Side-chain edits in a minibinder against a bacterial DUF5615 protein

The target is a bacterial DUF5615 domain-containing protein, or possibly one domain of it: MRLLIDAQLSGRRIARPLLLDGHDVLALSDRPDLDGLADPGVLALAVAEDRILVTRNSRDFSPLLREWAEAGRAHAGCVLIWTFRGSDYGPIIEGLRRLLAERPEQSAWRDLTIAL

The starting design is a minibinder of 82 residues: QATLELRNRRPGSGTRWATFALDFDPKSGLYIATAEVGFESGKILTVEFPFDSDDGGMSEEELAKFAARVRKLAAAEEKKLQ

The site combines a target strand, running from Leu112 to Leu116, with a loop carrying Trp82, Thr83, Phe84 and Arg85, and a helical surface presenting Arg59, Ser62 and Arg66. The binder's first strand pairs with the target strand through backbone hydrogen bonds. Its second strand runs along the helical surface, and side chains from its sheet, its helix and a loop meet target Trp82.

Nothing here has been tested at the bench, and both the structures and the effects on binding are a model's predictions. Each variant is compared with the reference, meaning the best design so far, which is initially the starting design.

The L63I variant scores far below the reference. Leu63, in the binder's helix, rests against target Trp82, Thr83 and Leu116, whereas isoleucine reaches only Thr83. Contacts also drop away near the binder's N-terminus, including the hydrogen bond from Gln1 to target Thr83. The two side chains are equal in size, so shape is the likely cause: isoleucine branches closer to the backbone and is less at home in a helix.

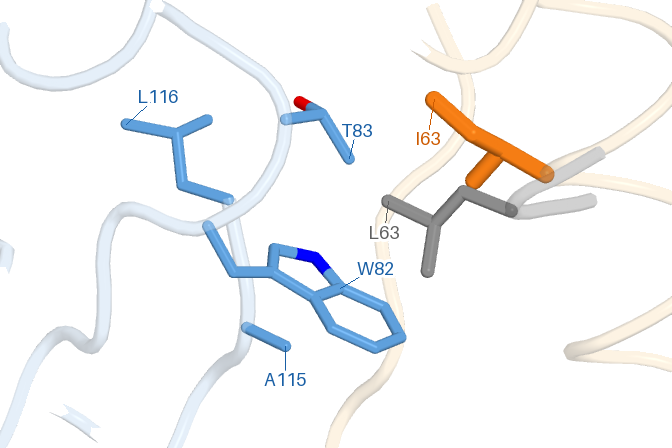
L63I with target Trp82, Thr83, Ala115 and Leu116, showing the old side chain in gray, the new one in orange and the target's residues in blue. The close-ups each come from a single predicted structure, whose polar contacts are dashed; the text follows the consensus of the predictions, so the two can differ.

R7F, in the binder's first strand, has a negative predicted effect. Arginine donates hydrogen bonds to the target backbone at Ala108 and Arg110 and lies against Asp111 and Leu112. Phenylalanine keeps only the Leu112 contact. The edit does remove a positive charge from the vicinity of target Arg103, but the lost interactions appear to outweigh that relief.

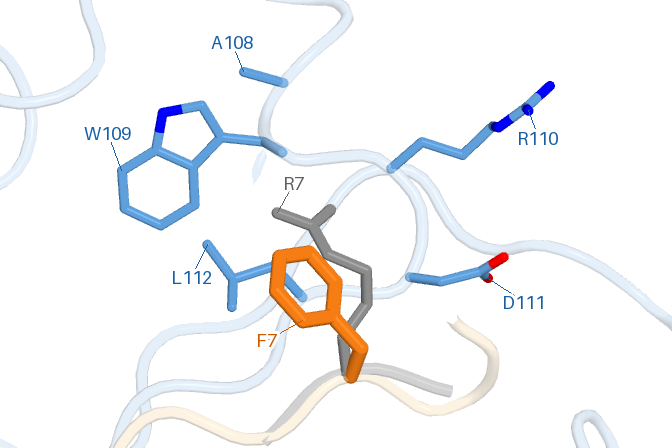
R7F beside the target stretch from Ala108 to Leu112.

With A2P, the score is essentially unchanged. Both alanine and proline only graze target Ala115 and Leu116 from the binder's N-terminal loop. Neighbouring binder Gln1 gains a backbone hydrogen bond to target Arg98, to no evident benefit, and alanine stays.

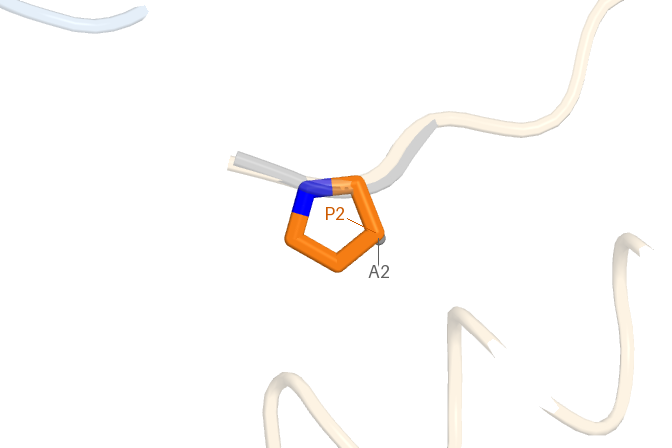
A2P, with no target residue near enough to be drawn.

S59D, in the loop before the binder's helix, scores below the reference. Serine and aspartate each make only marginal contact with target Thr83, so the interface does not explain the drop.

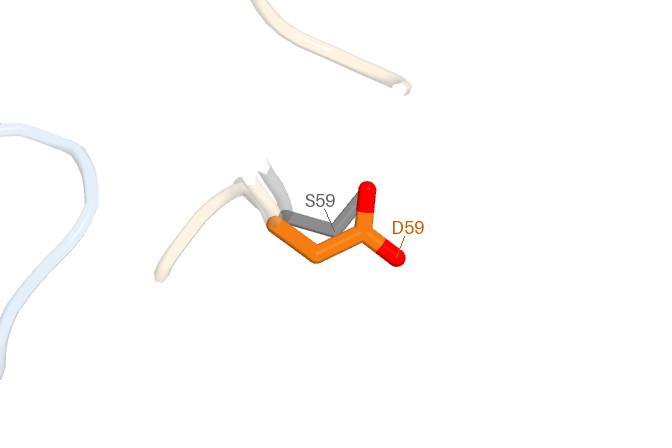
S59D, shown without target residues because none lies close enough.

The predicted effect of T3I is neutral. Thr3, in the binder's N-terminal loop, already sits on target Ile114 and Leu116. Isoleucine keeps both and extends to Leu99, while binder Trp17 picks up target Glu70. A nonpolar side chain is a reasonable match for this hydrophobic patch, but the added contact brings no clear advantage and the edit is not kept.

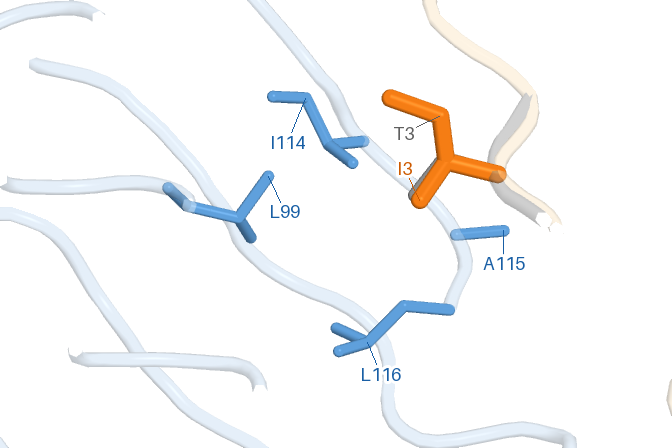
T3I among target Leu99, Ile114, Ala115 and Leu116.

F20R, in the binder's second strand, scores below the reference. The phenyl ring lies among target Leu80, Trp82, Thr113 and Ala115. Arginine retains most of these neighbours, adds Ile114 and even forms a hydrogen bond to the Thr113 backbone, but it loses Leu80. That bond probably cannot repay the cost of putting a charge in largely nonpolar surroundings.

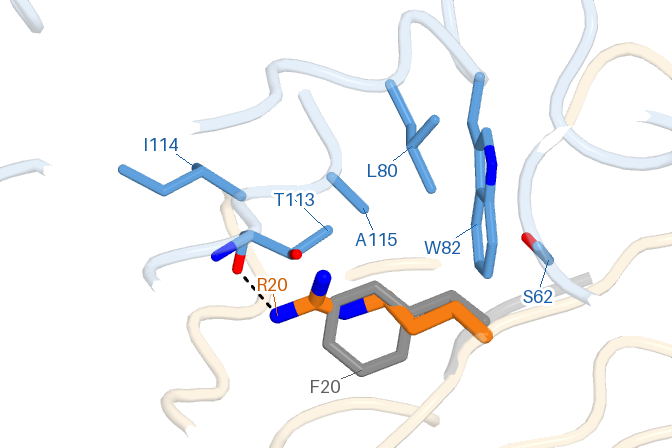
F20R with target Ser62, Leu80, Trp82 and Thr113 to Ala115.

For L4W, the predicted effect is strongly negative. Binder Leu4 belongs to the strand pairing, its backbone hydrogen-bonded to that of target Ala115. With tryptophan, the binder can no longer be placed reliably on the target, so there are no new contacts to interpret. The indole may simply be too bulky to let the strands come together.

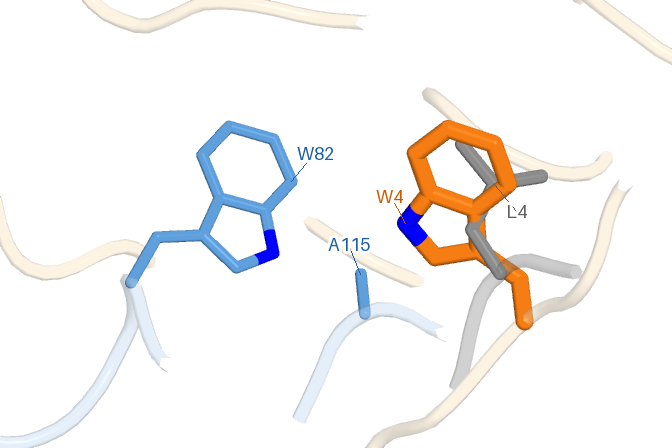
L4W next to target Trp82 and Ala115.

R7N scores far below the reference. The model finds no dependable binding arrangement for this variant. Asparagine can donate hydrogen bonds, but it is probably too short to reach the target backbone at Ala108 and Arg110 as arginine does. It also offers less surface to target Leu112 than arginine or phenylalanine, which could explain the steeper fall than with R7F.

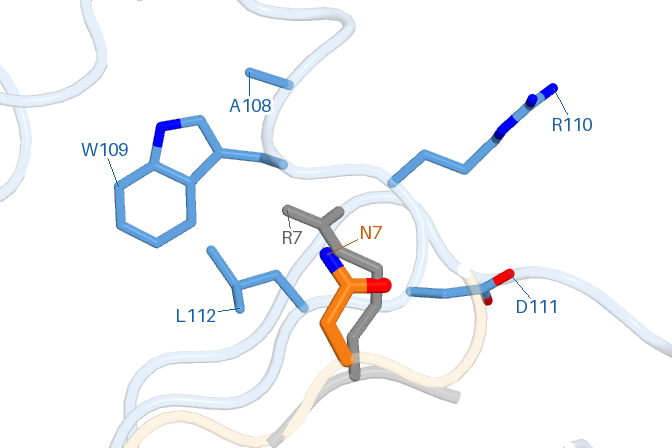
R7N alongside target Ala108, Trp109, Arg110, Asp111 and Leu112.

E36D, in the binder's third strand, scores about level with the reference. Glutamate forms a salt bridge with target Arg66, while the shorter aspartate has no consistent partner on the target. The bridge seems to contribute little, as is common when water competes for surface charges. Glutamate is retained.

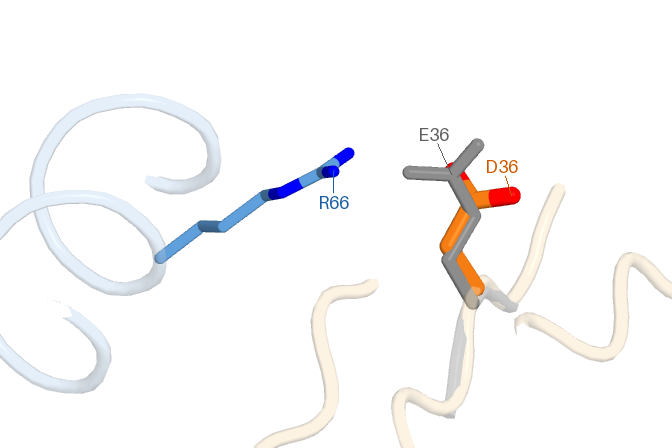
E36D and target Arg66.

L22I scores above the reference and is carried forward. In the binder's second strand, leucine and isoleucine both lean on target Trp82, so the contacts alone do not account for the gain. Side chains branched at the beta carbon generally favor strands, and isoleucine may steady this one. The same exchange in the helix, at position 63, goes the opposite way.

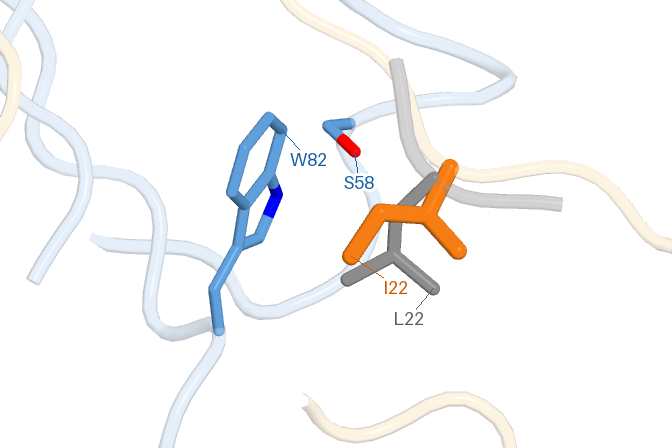
L22I with target Ser58 and Trp82.

F66K, made on the reference that now carries Ile22, has a large negative predicted effect. Phe66 extends from the binder's helix to target Trp82, and with lysine there the complex cannot be modelled with confidence. Trading an aromatic ring for a flexible, charged chain probably disrupts the hydrophobic cluster around the indole, and perhaps the binder's own core too.

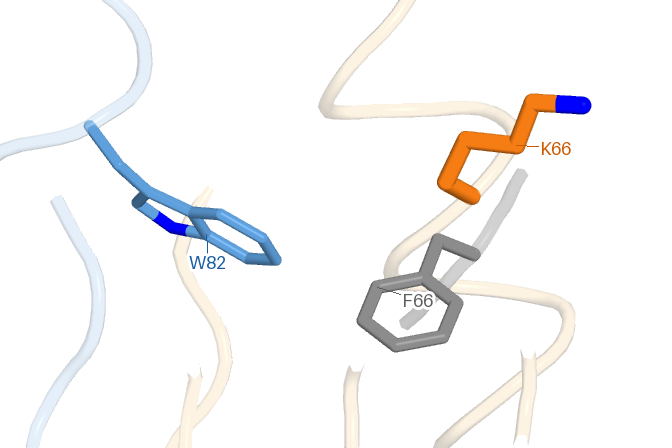
F66K beside target Trp82.

The predicted effect of G57V is positive, and this variant becomes the reference. Glycine, in the loop before the binder's helix, only skims target Trp82. Valine lies against Thr83, Phe84 and Arg85 of the same target loop. The gain plausibly comes from adding nonpolar surface where there was no side chain, possibly helped by a less flexible binder loop.

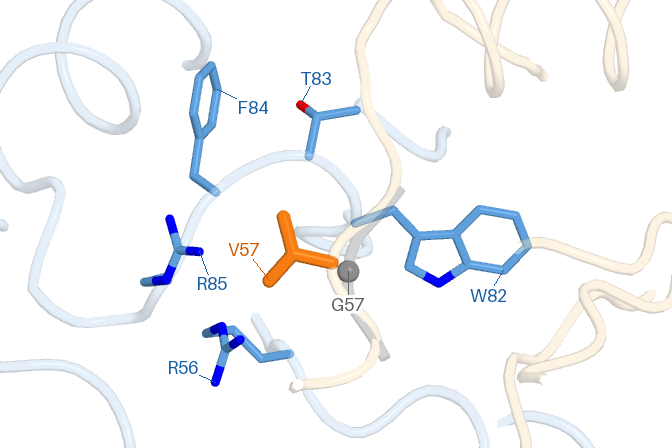
G57V with target Arg56 and the loop from Trp82 to Arg85.

A21V makes no appreciable difference to the score. Alanine, in the binder's second strand, brushes target Ser58, Arg59, Ser62 and Trp82, and valine makes firmer contact with Arg59. Extra hydrocarbon against a mobile, charged side chain apparently earns little, and the edit is dropped.

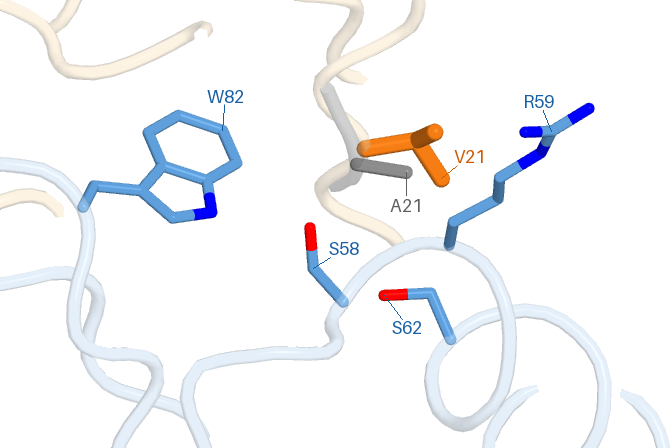
A21V among target Ser58, Arg59, Ser62 and Trp82.

With M58Q, the design scores far below the reference. At this binder loop position, both residues touch target Trp82 and share a backbone hydrogen bond with it. The contacts shift elsewhere: binder Trp17, Thr19 and Ile22 lose their respective links to target Arg66, Ser62 and Ser58, although binder Arg9 and Leu63 gain contacts. A polar amide is probably a poor substitute for methionine's thioether beside the indole, and the disturbance may spread to the second strand.

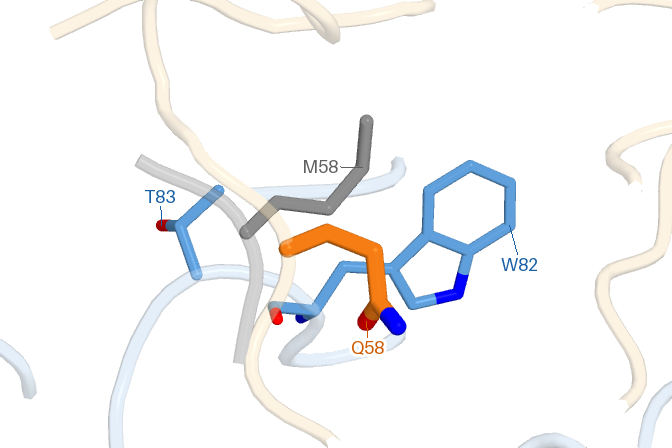
M58Q next to target Trp82 and Thr83.

A2Y has a negative predicted effect. Alanine lightly touches target Ala115 and Leu116, and tyrosine, for all its size, only grazes Ala115. Binder Leu63 gains contact with that same target residue. None of this shows why tyrosine is penalized where proline is tolerated.

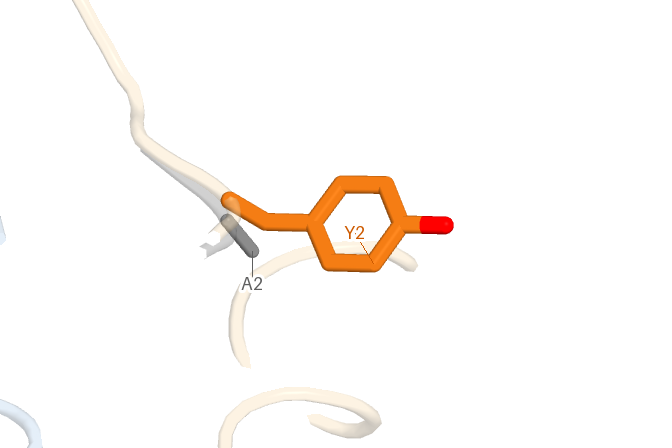
A2Y, with no target residue within drawing distance.

D23F scores on a par with the reference, which stays as it is. Asp23, in the binder's second strand, lies against target Arg59 and forms a salt bridge with it, whereas phenylalanine hardly reaches it. Binder Arg9 also loses contact with target Gly72, and binder Arg10 approaches the like charge of target Arg110. The ion pair at position 23 looks dispensable.

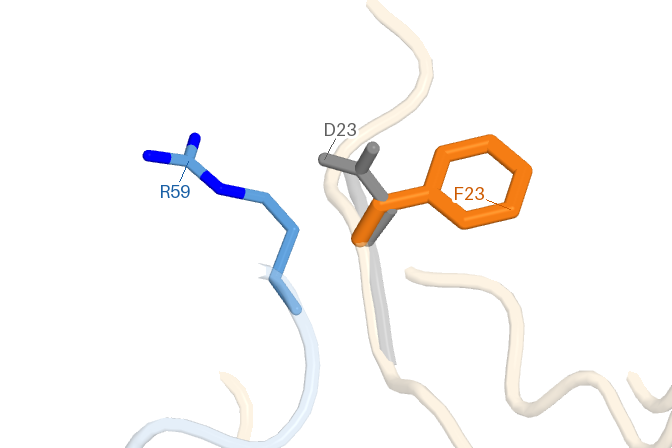
D23F and target Arg59.

For D55T, the predicted effect is negligible. In the current reference, this binder loop aspartate forms a salt bridge with target Arg85. Threonine makes no lasting contact, and binder Arg9 again slips off target Gly72. Neither interaction seems to carry much weight, and aspartate stays.

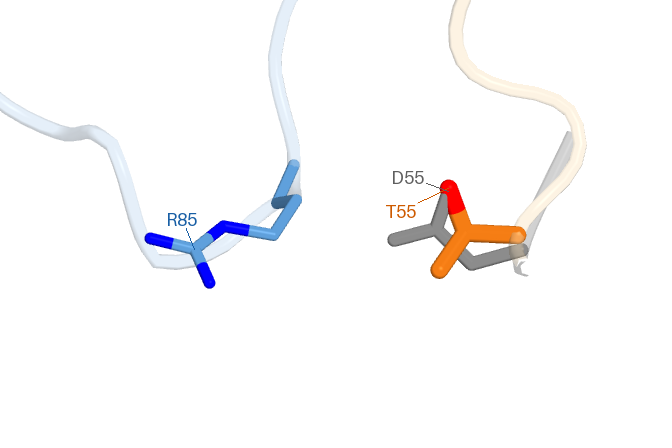
D55T beside target Arg85.

Q1M leaves the score about where it is and is not adopted. The binder's N-terminal glutamine forms a hydrogen bond with target Thr83 and touches Phe84 and Arg98. Methionine settles instead against target Gly95, Arg98 and Leu99. A flexible chain end can presumably trade one modest set of contacts for another.

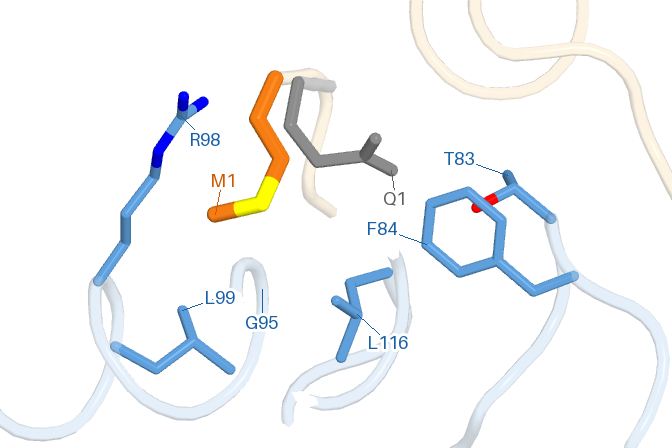
Q1M with target Thr83, Phe84, Gly95, Arg98, Leu99 and Leu116.

F20L scores above the reference and is kept. Leucine preserves the contacts with target Leu80 and Trp82 and the backbone hydrogen bond to Ser62, giving up Thr113. Elsewhere, binder Glu5 gains target Leu112, and binder Asn8 and Arg9 form hydrogen bonds to the target backbone at Leu65 and Gly72. Arg9 no longer rests against Gly72, and binder Glu36 loses its salt bridge to target Arg66. A smaller side chain that remains nonpolar, unlike arginine, may let the binder seat itself better.

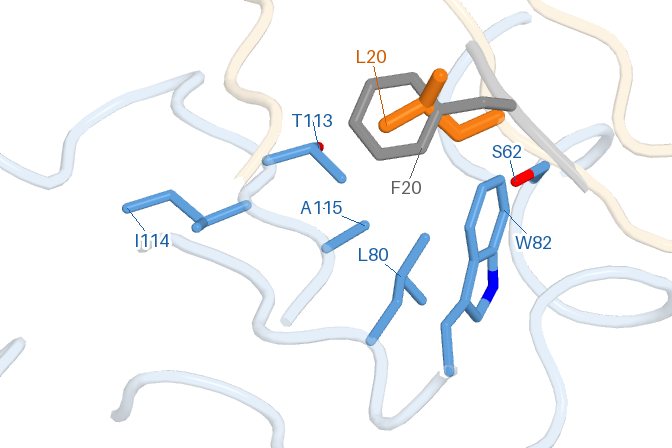
F20L among target Ser62, Leu80, Trp82 and Thr113 to Ala115.

The best design overall is L22I/G57V/F20L, which scores far above the start and has a confidently predicted interface. Its sequence is: QATLELRNRRPGSGTRWATLAIDFDPKSGLYIATAEVGFESGKILTVEFPFDSDDGVMSEEELAKFAARVRKLAAAEEKKLQ

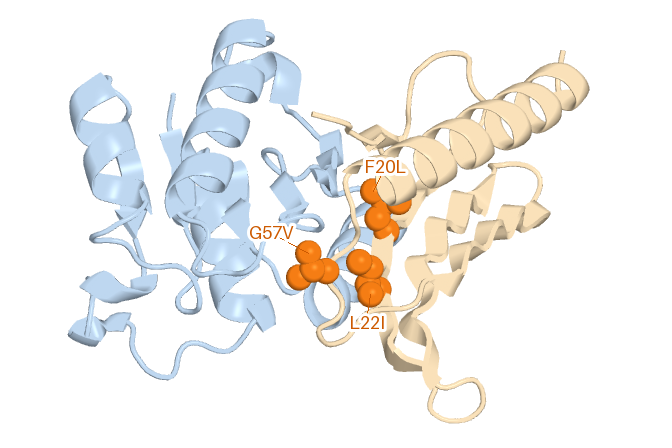
The whole final complex, with the target in pale blue, the binder in pale orange and the side chains that differ from the start as orange spheres.

The predictions favor, above all, a well-fitted nonpolar enclosure for target Trp82, built from binder Leu20, Ile22, Met58, Leu63 and Phe66. Shape matters as well as hydrophobicity: leucine is preferred to phenylalanine at position 20, isoleucine to leucine at strand position 22, and leucine to isoleucine at helix position 63. Valine at binder position 57 extends this surface along the target loop from Thr83 to Arg85.

They also favor an intact pairing of binder Leu4 and Leu6 with the target strand, with the long side chain of binder Arg7 donating hydrogen bonds to the target backbone. The salt bridges from binder positions 23, 36 and 55 each appear optional, and extra hydrophobic contact at positions 1, 3 and 21 brings no predicted gain. The changes to avoid in the binder are charged or polar side chains facing target Trp82, tryptophan-sized bulk at position 4 and loss of the arginine at position 7, along with, for less clear reasons, tyrosine at position 2 and aspartate at position 59.